Side-chain swaps in a nanobody against a Clostridium sensor histidine kinase

Target, a sensor histidine kinase from Clostridium (possibly a single domain): MNNIQELIHTLRAQRHDFNNHISCIYGLLKTGEINVAKEYSEKLASKTSEINTILNIDIPIIAALLNFKLSIAKERKIELYIDINLPKDIKIDPVNISILLGNALDNAIEACENIADGNKFIRIKMYIEKVHLIIKITNTTNRAKQEGTEEHKTTHPDKENHGFGLENINYIVNKYDGLIQIEEKENLFILNIALLIK

Starting nanobody, numbered sequentially like the target: QVQLQESGGGLVQAGGSLRLSCAASGRISDFNRMGWYRQAPGKERELVATINRVDEADYADSVRGRFTIARDNAKNTVYLQMNSLNPEDTAVYYCNAKKLVLDTLDSYHYWGQGTQVTVSS

The two are predicted to dock like this:
């Protein structure tokens, strides 16, 4: 009982410390302390990435984000399936892609953590089609939704059902003249995104 | 079918100002981007200004600093404020709206009929 509550508080404190760690790394880089920033970052990575999964992604900030989220998902016993095919010279600001992915993966991980019994997985698919970057994120979720929702067609689900993370995703989508579509199936949540690459 | 109706054109003296309006028959929030193009006699239609859903605007170099594009979602209208007009701004101005279709990833463009702007010296 007491040990579980202490674990929960420790995990929450670790999330709040993330912003402090980023600020420290930024400050070290800005003052030219490159080697100190590197050593600090390596210590943080070894604490969170006992899981040595290395993604071969040609865009470093996206690879770093995914490796970080992968380590979190593995600690939470969530299976990850990753199918990413991106060119090195993609014409979208990788910081915006990383913000979008970070918010989407946080939502997916949270949804998986709410599953009491059953499989927990997240599938990420990213590729280029014509002039668009396509991002599809599928996660398991708790319980069957209300079935038989063959209503008329709103393929654009109610955004109010998804909270703050979806608003951040939608902002990036609109910035890149894109589309967002959510599909909810029995125990799956599917996020489909298209962003203009120019 | 969405219809775009321009208004606000006319004759103005050099150095003057005009504000063009483009009223949409549907929600302008349904479009990924809206904008203004112009076509002078004997020339190709050229981009003047565009604006996305987060109110980030892009301008042609020839109008940057003089023209301002804005959206009003409540009135389903896009505006082009044109200041410091010169005779080279004389053209038919067209409203444009772009909509991306998810299934095919094709972009459809909708055009208004145009409004004449004439700048006299």
């Amino acid at each position: 009982m007491n040990n579980i509550q202490e674990l929960i508080h420790t995990l929450r404190a670790q999330r709040h410390d993330f912003n402090n760690h980023i600020s420290c790394i930024y400050g070290l880089l800005k003052t030219g302390e490159i080697n100190v920033a590197k050593e600090y970052s390596e210590k943080l990575a070894s604490k969170t990435s006992e899981i040595n999964t290395i993604l071969n992604i040609d865009i470093p900030i996206i690879a770093a984000l995914l490796n970080f989220k992968l380590s979190i998902a593995k600690e939470r016993k969530i299976e990850l399936y990753i199918d990413i095919n991106l060119p090195k010279d993609i014409k979208i600001d990788p910081v915006n892609i990383s913000i979008l992915l970070g918010n989407a993966l946080d939502n997916a991980i949270e949804a998986c953590e709410n599953i009491a019994d059953g499989n927990k997985f997240i599938r990420i698919k990213m590729y280029i089609e014509k002039v668009h970057l396509i991002i599809k994120i599928t996660n398991t979720t708790n319980r069957a939704k209300q079935e038989g929702t063959e209503e008329h067609k709103t393929t654009h689900p109610d955004k109010e059902n998804h909270g703050f993370g979806l608003e951040n995703i939608n902002y990036i989508v609109n910035k890149y003249d894109g589309l967002i579509q959510i599909e909810e199936k029995e125990n799956l949540f599917i996020l489909n995104i298209a962003l203009l690459i120019k | 079918q969405v219809q775009l109706q321009e208004s606000g054109g006319g004759l103005v003296q050099a150095g003057g100002s005009l504000r063009l309006s483009c009223a949409a028959s549907g929600r302008i929030s349904d479009f990924n981007r809206m904008g203004w193009y112009r076509q002078a006699p004997g020339k190709e239609r050229e981009l003047v200004a565009t604006i996305n859903r987060v109110d980030e605007a892009d301008y042609a170099d020839s109008v940057r600093g003089r023209f301002t594009i804005a959206r009003d979602n409540a009135k389903n209208t896009v505006y082009l404020q044109m200041n410091s007009l010169n005779p080279e701004d004389t053209a038919v101005y067209y409203c444009n709206a772009k909509k991306l279709v998810l299934d095919t990833l094709d972009s459809y463009h909708y055009w208004g009929q145009g409004t004449q702007v004439t700048v006299s010296s």

All structures and binding changes described here are computational predictions, not measurements.

The first round makes the swaps L100R and L105P in the nanobody's CDR3. Predicted affinity decreases sharply, and the variant cannot be placed reliably. Leu100 originally rests against the target's His132, Gly178 and Leu179, and Leu105 against its Glu129 and Ile134. A charge may suit the first site poorly, and proline constrains the loop, but their effects cannot be separated.

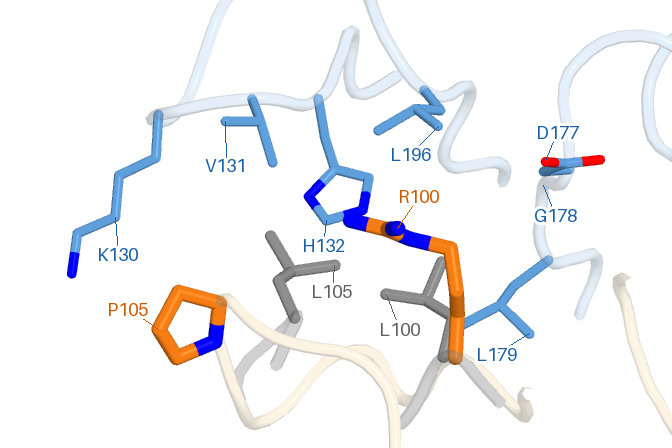
L100R and L105P near target His132, Gly178 and Leu179, with old side chains gray, new ones orange and target residues blue. Dashes in these pictures mark polar contacts in a single prediction; some don't hold up in repeat predictions, and the text doesn't count them.

Swapping R33Q in CDR1 and R53Y in CDR2 is predicted to destabilize the complex greatly, leaving its geometry uncertain. In the starting design, Arg33 forms a salt bridge with target Asp177, and Arg53 hydrogen-bonds to target Asn174. Glutamine cannot supply the charge, and tyrosine may not reproduce the hydrogen bond.

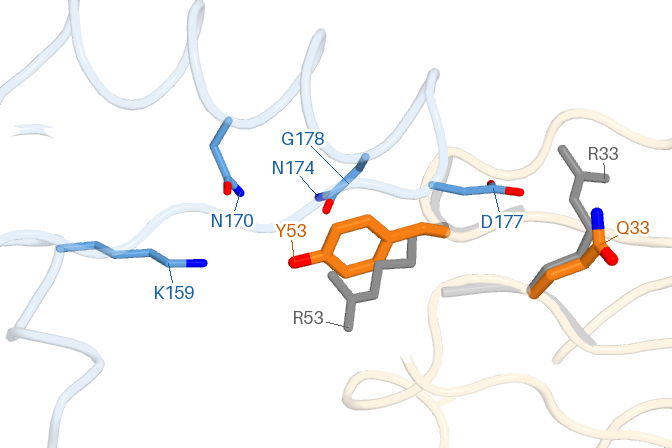
R33Q and R53Y overlaid on the earlier pose, near target Asn174 and Asp177.

With R33Y and the CDR2 swap E56M, predicted affinity decreases steeply and no dependable pose emerges. Nanobody Arg33 and Glu56 pair with the opposite charges of target Asp177 and Lys175. Neutral replacements can form neither salt bridge, a plausible cause of the loss.

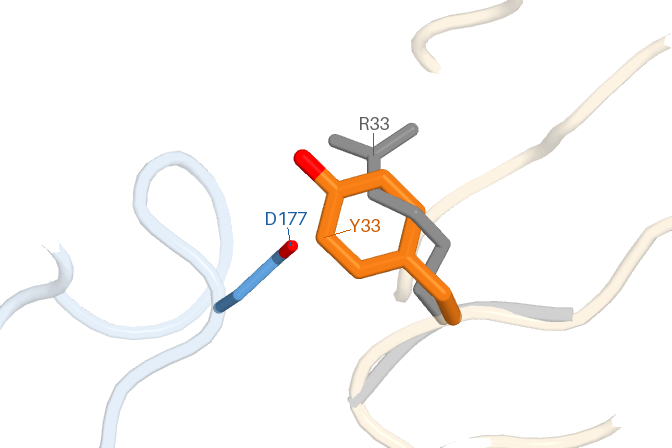
R33Y overlaid on the earlier pose, beside target Asp177.

L105N, made alone, is predicted to destabilize the complex. Asparagine keeps the contact with target Glu129, adds a hydrogen bond to it and makes a backbone hydrogen bond with His132, but no longer touches Ile134. The new polar bonds apparently do not compensate for replacing leucine, perhaps because the amide must shed water to form them.

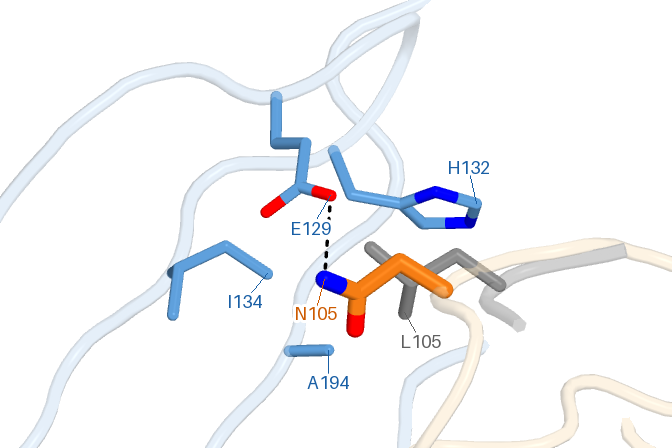
L105N with target Glu129, His132 and Ile134.

Combining V54A in CDR2 with L105R greatly decreases predicted affinity, and the binding mode is unresolved. Nanobody Val54 sits against Tyr171, Asn174 and Lys175 on a target helix, a surface alanine would cover less fully. Arg105 could in principle pair with target Glu129, but no reliable structure supports this.

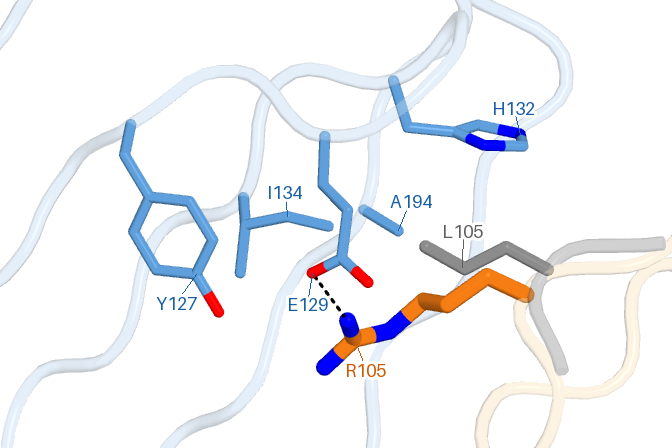
L105R with target Glu129, His132 and Ile134.

The next round, V54E with L100N, is predicted to be strongly destabilizing and also gives no trustworthy pose. Both swaps put polar groups where hydrocarbon meets the target, at Tyr171 and Leu179 respectively. The cost of burying those groups may be responsible.

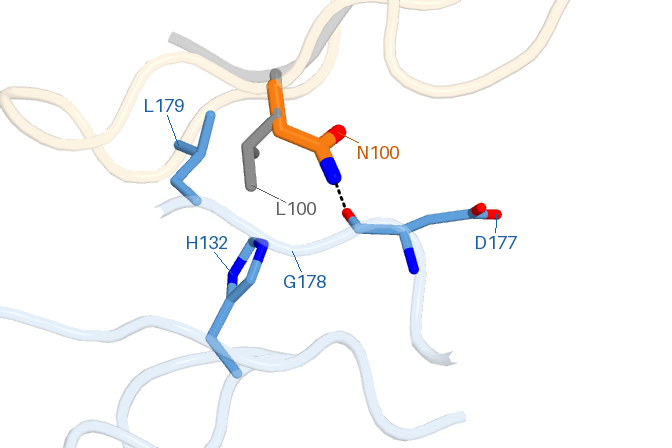
L100N with target His132, Gly178 and Leu179.

Predicted affinity increases with L100F and L102M in CDR3. Phe100 keeps leucine's contacts and also reaches target Ala194. Leu102 touches target Leu179 and Gln181, whereas Met102 additionally meets Ile180, Asn192, Ile193 and Ala194. Elsewhere, nanobody Lys98 gains a salt bridge to target Asp177, while nanobody Asn52 loses its hydrogen bond to the target's Lys175 backbone. A broad ring and a long, flexible chain probably cover the target's strands better, though neither is tested alone. This becomes the best design so far.

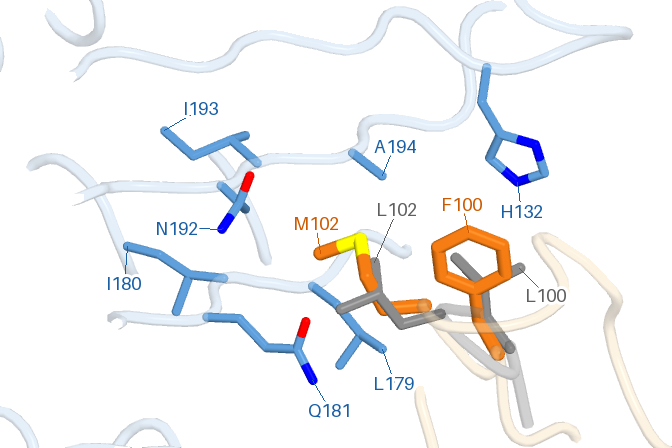
L100F and L102M with target His132, Leu179, Gln181 and Asn192 to Ala194.

Adding N32Y in CDR1 and D103Y in CDR3 to that design causes a large decrease in predicted affinity. Asn32 hydrogen-bonds to the backbone of the target loop at Asp177 and Gly178, while Tyr32 merely leans on Asp177. Position 103 has no stable contact either way. Nanobody Arg53 gains a bond to the target's Gly178 backbone, but the Lys98 salt bridge and Arg33's close contact with Asp177 are lost, suggesting that a bulky ring disturbs this polar cluster.

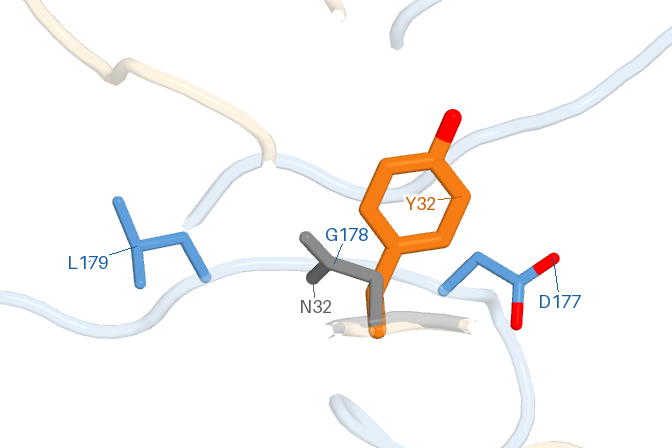
N32Y with target Asp177, Gly178 and Leu179.

The CDR1 swap D30L leaves predicted affinity essentially unchanged. Neither residue engages the target consistently, which probably explains the tolerance. Asp30 is retained.

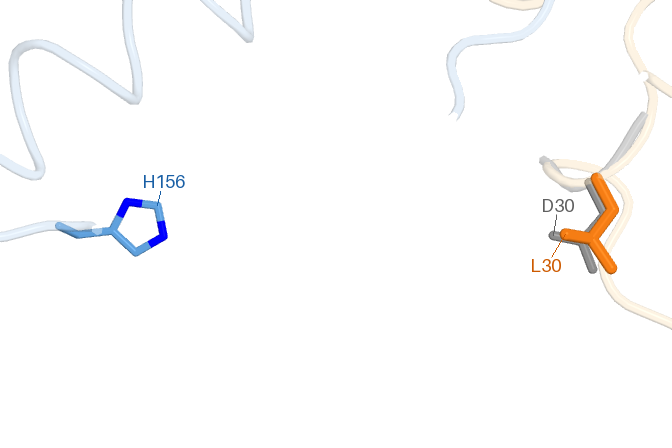
D30L with target His156.

Together, R33F and V54L are predicted to destabilize the complex severely, with no reliable placement of the nanobody. Phenylalanine cannot replace Arg33's salt bridge to target Asp177, and leucine may fit less well than valine against target Tyr171 and Lys175. Either could account for the result.

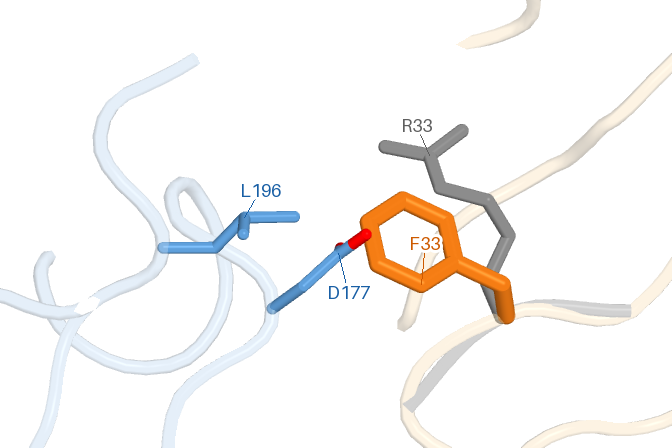
R33F overlaid on the earlier pose, with target Asp177 and Leu196.

V54T by itself decreases predicted affinity sharply. Threonine touches target Asn174 in place of valine's partners, Tyr171 and Lys175. Nanobody Glu56 loses its close contact with Lys175 and hydrogen-bonds to Tyr171, while nanobody Asn52 bonds to the target's Asn174 backbone. Because the swap only exchanges a methyl for a hydroxyl, the site appears to need a nonpolar group.

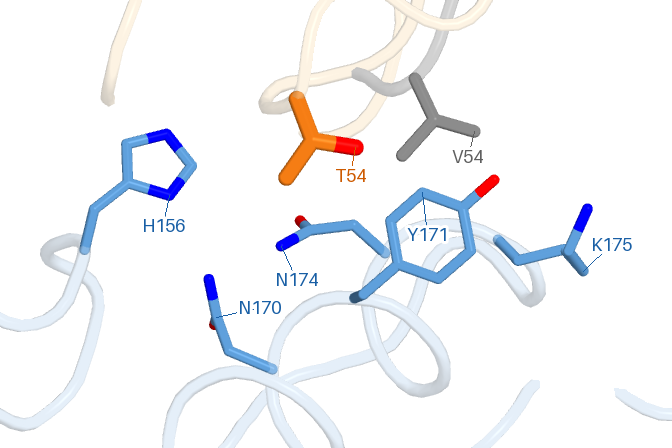
V54T with target Tyr171, Asn174 and Lys175.

The pair N32Q and D103E is predicted to stabilize the complex. Gln32 lies against target Asp177 and Gly178, keeping the hydrogen bond to the Gly178 backbone but not the one to Asp177. Glu103 just grazes target Gln181, where aspartate made no lasting contact. Nanobody Arg53 also gains a bond to the Gly178 backbone, and Val54 regains contact with target Asn174. The longer side chains may let the loops settle more favorably, although the gain cannot be assigned to either. Both swaps join the best design so far.

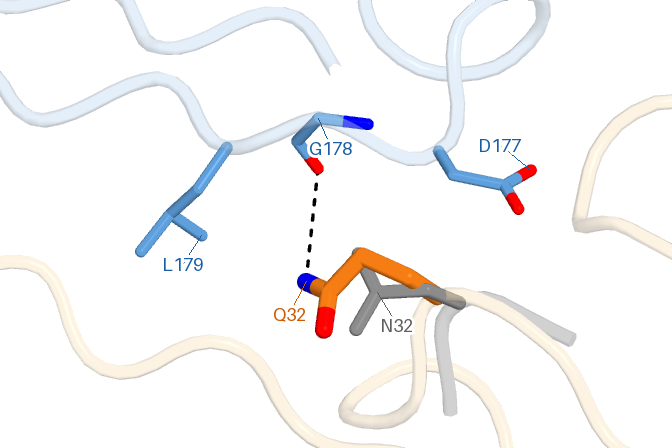
N32Q with target Asp177, Gly178 and Leu179.

With L105T, predicted affinity increases. Threonine stays against target Glu129 and gives up Ile134, while neighboring nanobody Thr104 gains a backbone hydrogen bond with target Lys130. Asn105 also lost Ile134 yet fared worse, in an earlier background, so neither that contact nor polarity alone explains both results. The compact, branched threonine may position the loop better, and it is carried forward.

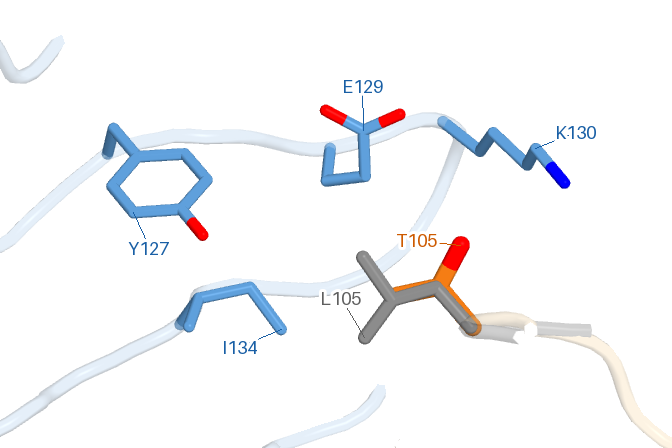
L105T with target Glu129, Lys130 and Ile134.

Introducing R27M and R33G in CDR1 decreases predicted affinity. Position 27 makes no sustained contact before or after, whereas Gly33 forfeits the salt bridge to target Asp177. Nanobody Lys98 moves against Asp177 and Asn52 regains its bond to the target's Lys175 backbone, but the hydrogen bonds from nanobody Gln32 and Thr104 disappear. Losing Arg33 is the likelier cause, though it is not isolated.

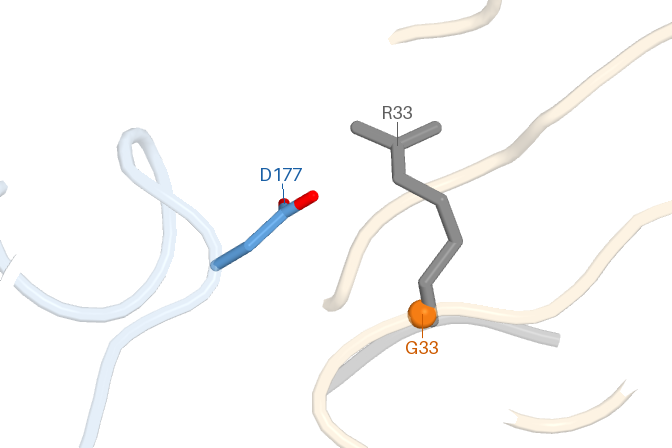
R33G beside target Asp177.

F100M with M102L is predicted to destabilize the complex. Met100 touches target His132, Leu179 and Ala194, as phenylalanine does, and Leu102 keeps methionine's partners except Ile193. Nanobody Thr105 gains contact with target His132, but the Lys98 salt bridge and Thr104 backbone bond are lost. The shapes of these hydrophobic side chains may therefore help to position the rest of CDR3. Phe100 and Met102 stay.

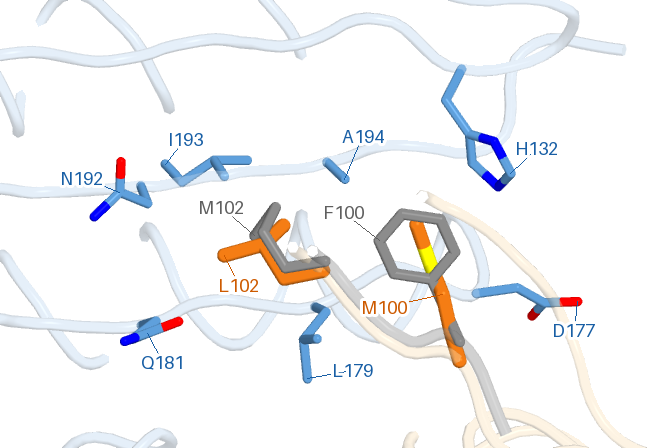
F100M and M102L with target His132, Leu179, Ile193 and Ala194.

The best design overall carries N32Q, L100F, L102M, D103E and L105T. Its predicted affinity is far higher than that of the starting nanobody, and its interface is modelled with confidence.

Final sequence: QVQLQESGGGLVQAGGSLRLSCAASGRISDFQRMGWYRQAPGKERELVATINRVDEADYADSVRGRFTIARDNAKNTVYLQMNSLNPEDTAVYYCNAKKFVMETTDSYHYWGQGTQVTVSS

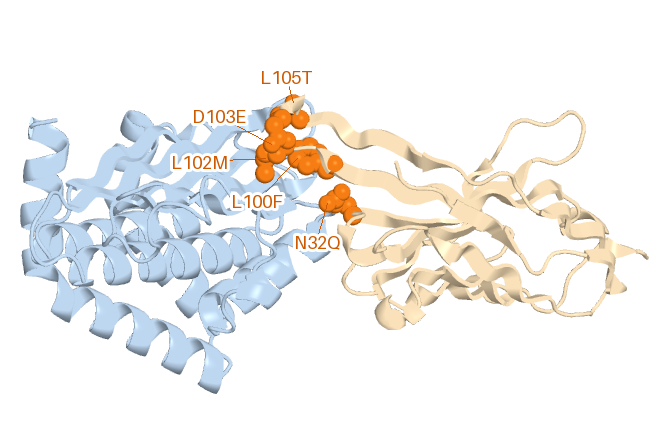
The final complex, with the target pale blue, the nanobody pale orange and side chains that differ from the start as orange spheres.

Against this target, the predictions favor hydrophobic cover from CDR3, supported by matched charges. Nanobody position 100 does best as phenylalanine and 102 as methionine, together covering the strand surface around target Leu179 and Ala194. Position 105 favors a compact threonine beside target Glu129, with nanobody Thr104 hydrogen-bonded and Asp106 salt-bridged to target Lys130. The target's Asp177–Gly178 loop is best met by positive charges at nanobody positions 33 and 98 and a slender amide at 32. On the target helix, the favored nanobody residues are Arg53 bonding to Asn174, nonpolar Val54 against Tyr171, and Glu56 pairing with Lys175.

The predictions disfavor a hydroxyl at nanobody position 54 and asparagine at 105. Designs that remove Arg33, put a polar residue at 100 or place tyrosine at 32 also fare worse, although each of those swaps is seen only alongside another. Added hydrogen bonds do not by themselves ensure higher predicted affinity.